# Designing a minibinder for sorghum acireductone dioxygenase 1

Target, acireductone dioxygenase 1 from Sorghum bicolor: MDDSEEDQRLPHHRDPKEFIPLDKLSELGIISWRLNPDNWENDENLKKIREARGYSYMDICDVCPEKLPNYEIKIKNFFEEHLHTDEEIRYCLEGSGYFDVRDENDQWIRVAVKKGGMIVLPAGMYHRFTLDNENYIKAMRLFVGEPVWTPYNRPHDHLPARKEYLDKLLKPEGQAVEAR

Starting binder, 70 residues: QYENMTPAEREAELKALLRKALFYQRKVKALFEEADSYSDMTPEQKELNDRYLVKSIKYLVAYYALLRAQ

Structure prediction before any mutation:
């Protein structure tokens, strides 16, 4: 039976910001690159990023009803607000999706990840993931060493990764008044 | 030369490295806005894109190396 009828992505009368400037993403500690996904196996720029950041592990995951076992459960789990104690690195090879992240005022920002887009969410950043209307993403997942995919559903503010994120990567409101 | 930086010099260098990384990221973004995709870029645009991308990586790596140093 077709599970794609259930659509968590429908608006609830709240639209995230549609265009997020690079400066804003960097203030939140997010790294992003644009790459050539059709040449990922031989892409020297991808190799340079992986070497420079230590991303020794990679795999490829297709998120769609036809290819992902337990799709409906997994999609709901992806949309639970959580953090990881490691960076979350995703490179969109096909399709698209949204990462919702919290800004410095704890407000949702929706970041679109499209074909060719690579995004790095810092450890300790609360976020969630959802597909868009296309209902498909093929993503490369990267990690430093052996992956630990454990999500910590909010709240988990006691974790060292959360404290380090707030202290070093997120620019506190008021402290960065002139540094925008 | 991280071990010889004052806190003020360290902060200034972090700021400079991040600004350089963002400058080159904006250059890459502008090329994608002109061409819509990498495959639609001219050979000249592809060469610029790849050069800017390498520079953005260089400065971002330096930024995080300094950030983690003490």

The site centres on the target's Ile31–Arg34 strand, flanked by helices bearing Leu22, Asp23 and Ser26 on one side and Asn45, Lys48 and Ile49 on the other. The binder meets it with two helices and their connecting loop. All structures and binding outcomes here are computational estimates, and none has been measured.

Each step makes substitutions in the reference, the best binder so far, and is judged against it.

## The central strand and its surroundings

Step 1. What does p.Ser56Asp do in the binder's second helix?

Result: It is predicted to be harmless, and the reference stands. Serine only grazes target Trp33, whereas aspartate forms a hydrogen bond with it. The bond brings no evident gain, perhaps because a carboxylate must give up water to make it.

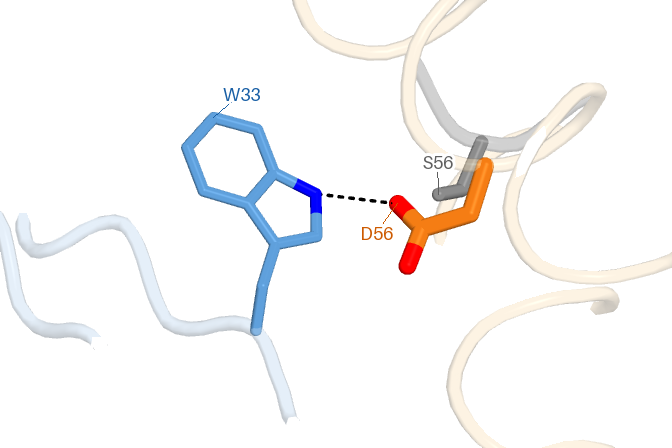
The p.Ser56Asp substitution beside target Trp33, with the old side chain gray, the new one orange and target residues blue. In every panel, a dashed line is a polar contact in that particular model; the discussion ignores those that don't recur across predictions.

Step 2. How does p.Gln25Val fare in the first helix?

Result: The prediction is that it is very harmful, so it is dropped. Glutamine hydrogen-bonds to the backbone of target Ser32, while the valine variant cannot be placed reliably on the target. Valine's short, nonpolar side chain cannot make that bond, which may be an anchor.

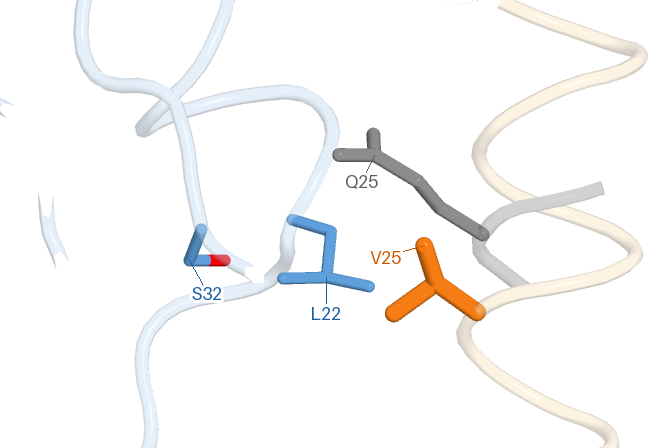
The p.Gln25Val substitution near target Leu22 and Ser32.

Step 3. What follows from p.Tyr38Leu in the connecting loop?

Result: This is predicted to be very harmful and is not kept. Tyrosine rests against target Asn36, but with leucine the binder's position becomes uncertain. A flat ring with a polar tip may suit this polar patch better than a branched hydrocarbon.

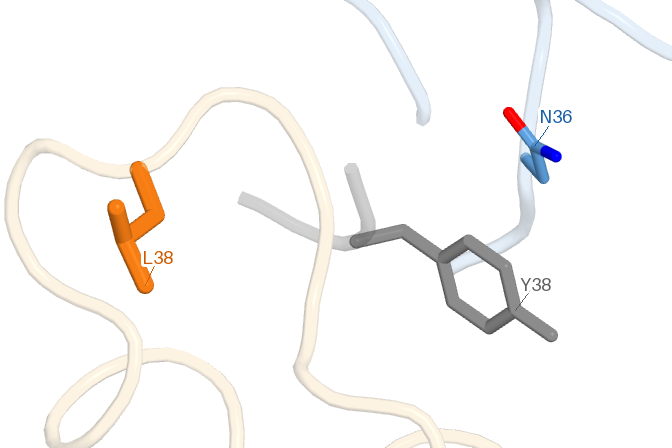
The p.Tyr38Leu variant laid onto the earlier pose, with target Asn36.

## The first helix and its neighbours on the target

Step 4. What is the effect of exchanging basic side chains with p.Arg26Lys?

Result: It is predicted to be helpful, and this variant becomes the reference. Both residues form a salt bridge with target Asp23, pairing a positive charge with a negative one. The contacts do not explain why lysine does better.

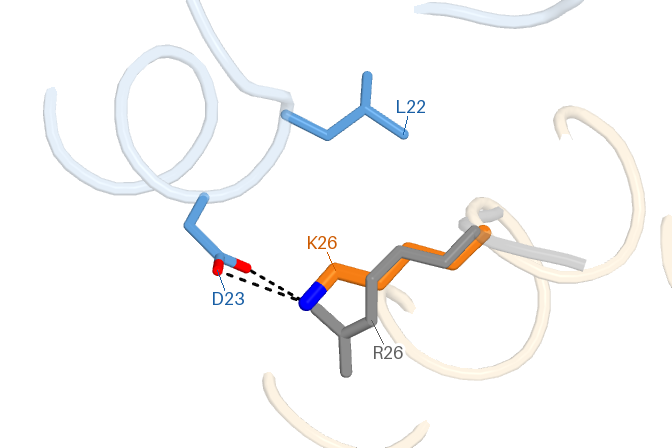
The p.Arg26Lys substitution with target Leu22 and Asp23.

Step 5. What happens with p.Ala21Arg, also in the first helix?

Result: A very harmful effect is predicted, and the reference is unchanged. Alanine has no consistent partner on the target. Arginine forms a salt bridge with target Asp86, but with the binder docked differently. The new charge pair apparently cannot make up for leaving the earlier arrangement.

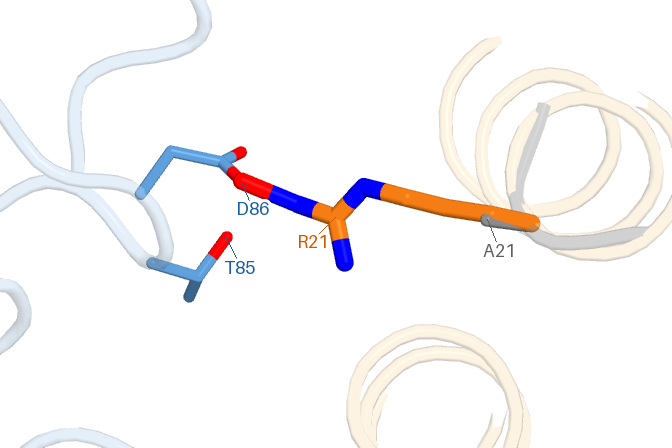
The p.Ala21Arg substitution near target Thr85 and Asp86, with the old binder laid onto the new pose.

Step 6. How does the binder respond to p.Gln25His?

Result: Histidine is predicted to be very harmful and is set aside. In place of glutamine's bond to the target Ser32 backbone, the model offers no dependable binding arrangement. Histidine can form hydrogen bonds, so its failure alongside valine suggests that glutamine's reach and geometry matter as well as its polarity.

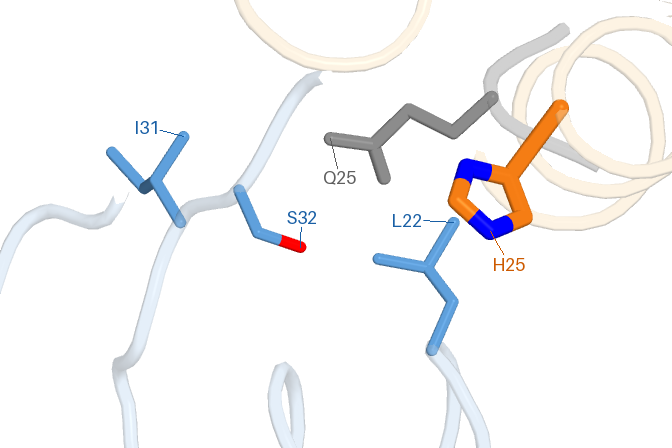
The p.Gln25His substitution near target Leu22, Ile31 and Ser32.

## Hydrophobic packing along both helices

Step 7. What does p.Leu67Ile do near the end of the second helix?

Result: The substitution is predicted to be harmless, and the reference keeps leucine. Leucine lies against target Lys168 and Leu169, while isoleucine retains only Lys168. This edge of the interface seems to tolerate a change in hydrophobic shape.

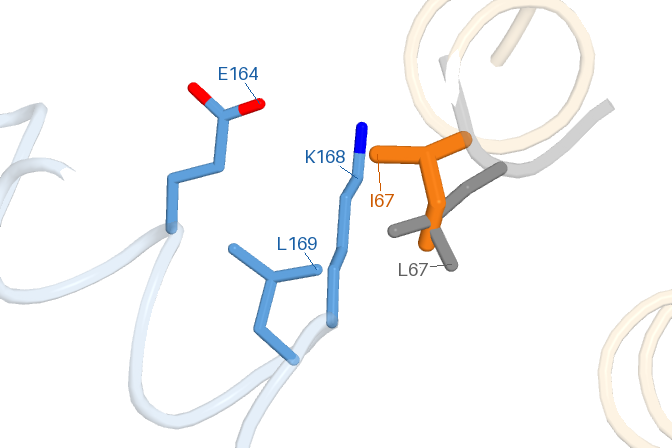
The p.Leu67Ile substitution with target Glu164, Lys168 and Leu169.

Step 8. What comes of p.Leu22Val in the first helix?

Result: It is predicted to be helpful and joins Lys26 in the reference. The binder's leucine touches target Leu22 and Ser26, whereas valine touches target Leu22 and Asp23. Binder Leu18 takes over the contact with Ser26. Meanwhile binder Lys29 leaves target Leu22, and binder Val61 leaves target Ala52. The smaller side chain may let the helix settle more favorably.

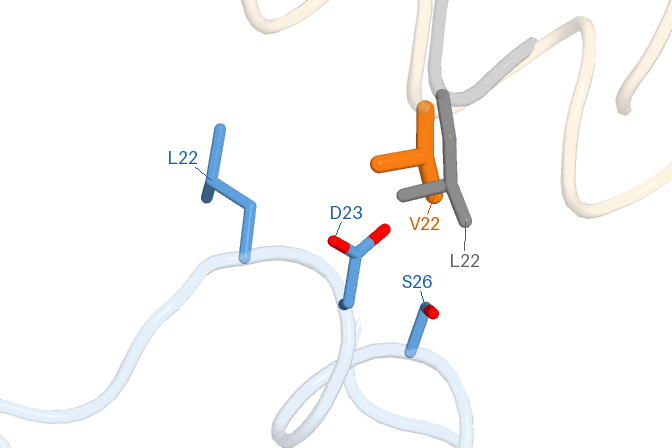
The p.Leu22Val substitution with target Leu22, Asp23 and Ser26.

Step 9. How does p.Tyr64Gln fare in the second helix?

Result: This one is predicted to be harmful, so tyrosine stays. Its ring lies against target Ile31 and Arg53. Glutamine instead hydrogen-bonds to Arg53, and binder Ser56 gains a bond to target Trp33. These bonds probably do not replace a broad ring covering isoleucine and the arginine side chain.

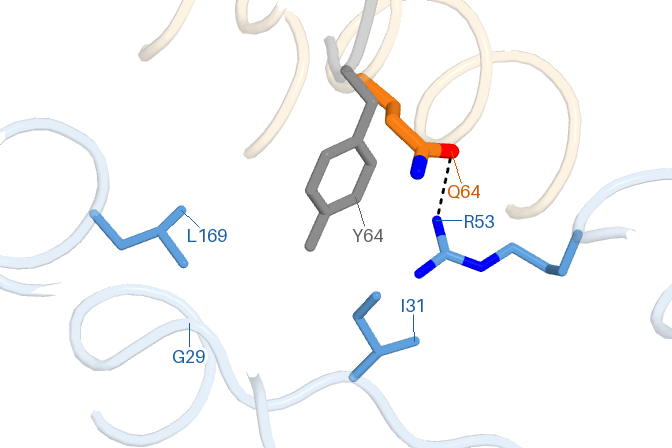
The p.Tyr64Gln substitution with target Gly29, Ile31, Arg53 and Leu169.

## The strand and the target's C-terminal segment

Step 10. What happens when p.Ala21Arg and p.Ser56Asp are made together?

Result: The pair is predicted to be helpful, and both enter the reference. Where alanine had no regular contact, Arg21 brushes target Ser26 and Ile31. Asp56 turns serine's light touch on target Trp33 into a hydrogen bond. The binder shifts, bringing its Leu14 and Lys15 against target Leu170, with Lys15 also bonding to the backbone of target Lys171. Binder Val22 loses contact with target Leu22.

Neither substitution helped alone in earlier references, so neither can be given the credit. The gain may depend on their pairing or on the substitutions adopted since.

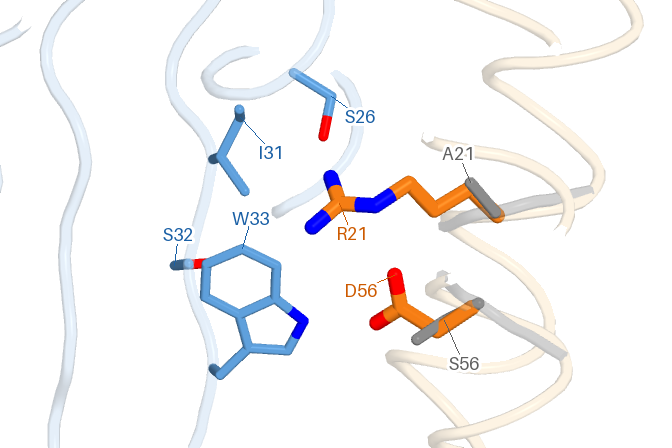
The p.Ala21Arg and p.Ser56Asp substitutions with target Ser26, Ile31, Ser32 and Trp33.

Step 11. What does p.Glu11Phe do early in the first helix?

Result: It is predicted to be harmless but is not adopted. Glutamate hydrogen-bonds to the target Lys171 backbone, while phenylalanine leans on target Leu170. Binder Leu14 loses its Leu170 contact, and binder Lys15 loses its bond to Lys171. New hydrophobic packing may roughly offset these losses.

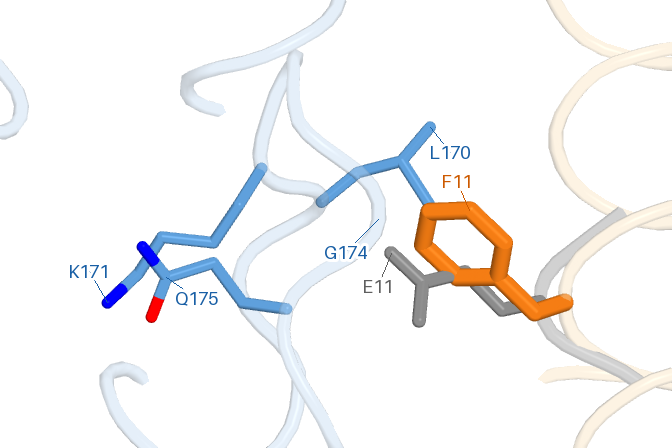
The p.Glu11Phe substitution with target Leu170, Lys171, Gly174 and Gln175.

## The second helix and the connecting loop

Step 12. What is the effect of p.Val54Gln in the second helix?

Result: The model predicts it to be very harmful, and valine remains. Valine sits against target Lys48, probably along its hydrocarbon stem, whereas glutamine only skims target Asn45. The binder moves: its Leu60 gains target Ala52, but its Leu14 and Lys15 lose their hold on target Leu170 and Lys171. A compact nonpolar residue here may help keep the binder seated.

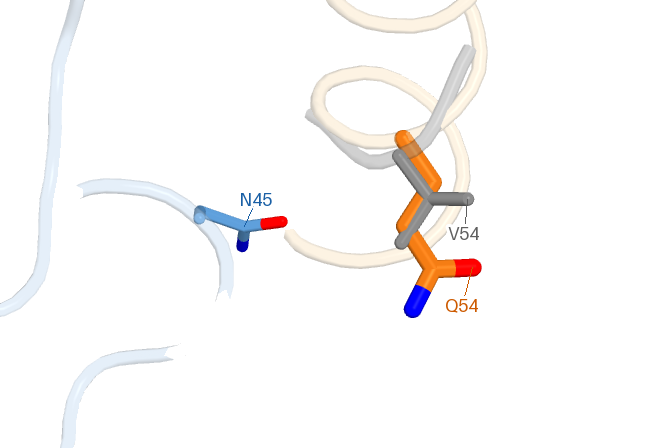
The p.Val54Gln substitution near target Asn45, with the old binder laid onto the new pose.

Step 13. What follows from p.Tyr64Pro?

Result: Proline is predicted to be very harmful and is discarded. Tyrosine's packing on target Ile31 and Arg53 shrinks to a faint touch on Arg53. As with glutamine, losing the aromatic ring is a likely cost. Proline also lacks the backbone NH used in helical hydrogen bonding, which may explain the larger penalty.

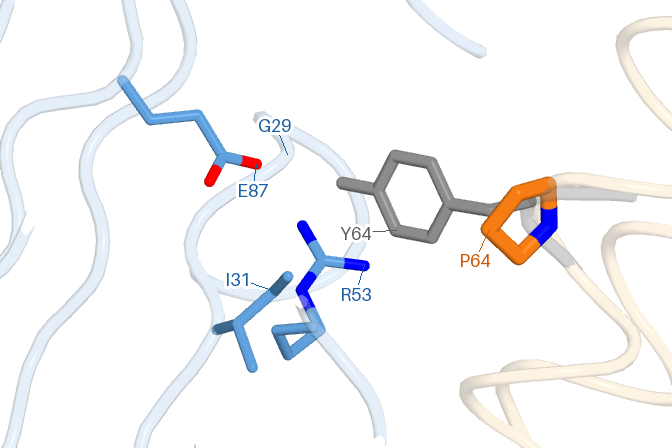
The p.Tyr64Pro substitution with target Gly29, Ile31, Arg53 and Glu87.

Step 14. How does p.Leu60Ile fare opposite the target's strand?

Result: It is predicted to be harmless, leaving the reference as it is. Leucine contacts target Ile31 and Trp33, while isoleucine contacts Ile31 and Arg53. Binder Gln25 gains packing on target Leu22 and a bond to target Ser32, and binder Tyr63 meets target Leu169. Binder Leu14 and Lys15 release target Leu170 and Lys171, as in step 12, so that loss alone seems insufficient to explain the earlier penalty.

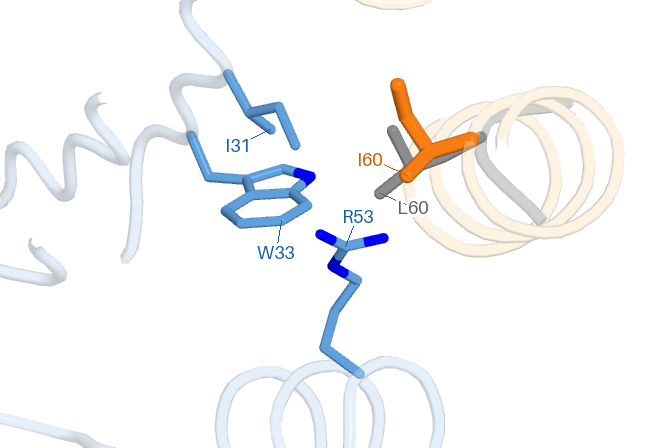
The p.Leu60Ile substitution with target Ile31, Trp33 and Arg53.

Step 15. What does p.Asp36Asn do in the connecting loop?

Result: Removing this charge is predicted to be harmless, and the reference retains aspartate. Both side chains make only glancing contact with target Arg34, suggesting that the charge contributes little.

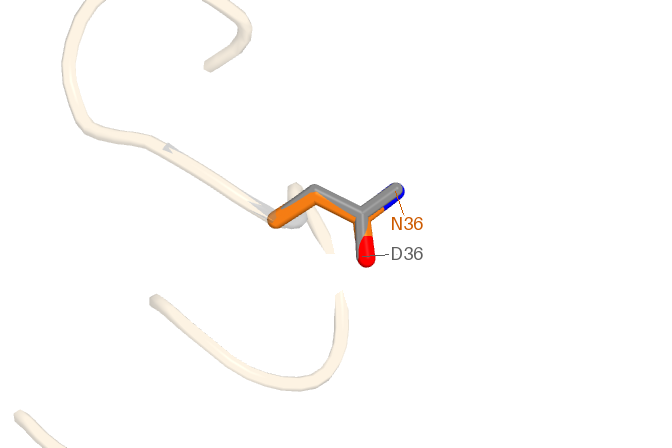
The p.Asp36Asn substitution, with no target residue close enough to be drawn.

## What the target asks of a binder

The best design is the reference from step 10, carrying p.Ala21Arg, p.Leu22Val, p.Arg26Lys and p.Ser56Asp. It is predicted to bind far better than the starting design, with a confidently modelled interface.

Final binder: QYENMTPAEREAELKALLRKRVFYQKKVKALFEEADSYSDMTPEQKELNDRYLVKDIKYLVAYYALLRAQ

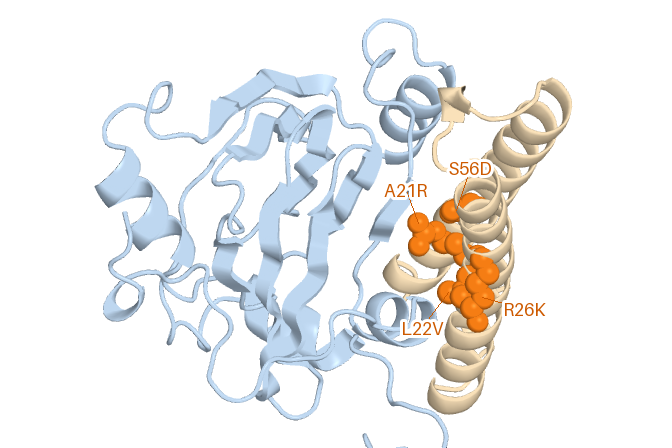
The whole final complex, with the target pale blue, the binder pale orange and side chains that differ from the start as orange spheres.

The predictions favor binder Gln25 reaching the target Ser32 backbone, Tyr38 against target Asn36, compact Val54 against target Lys48, and aromatic Tyr64 over target Ile31 and Arg53. Near target Asp23, they prefer lysine at binder position 26 and valine at 22. Binder Arg21 and Asp56 are favored together in that setting. Binder Leu53 and Ile57 supply further modelled packing, though neither is varied.

Binder positions 60 and 67 accept leucine or isoleucine, and positions 11 and 36 also show some freedom. The predictions argue against valine or histidine at 25, leucine at 38, glutamine at 54, and glutamine or proline at 64. They also caution against valuing a new hydrogen bond or salt bridge that costs existing packing or redirects the binder.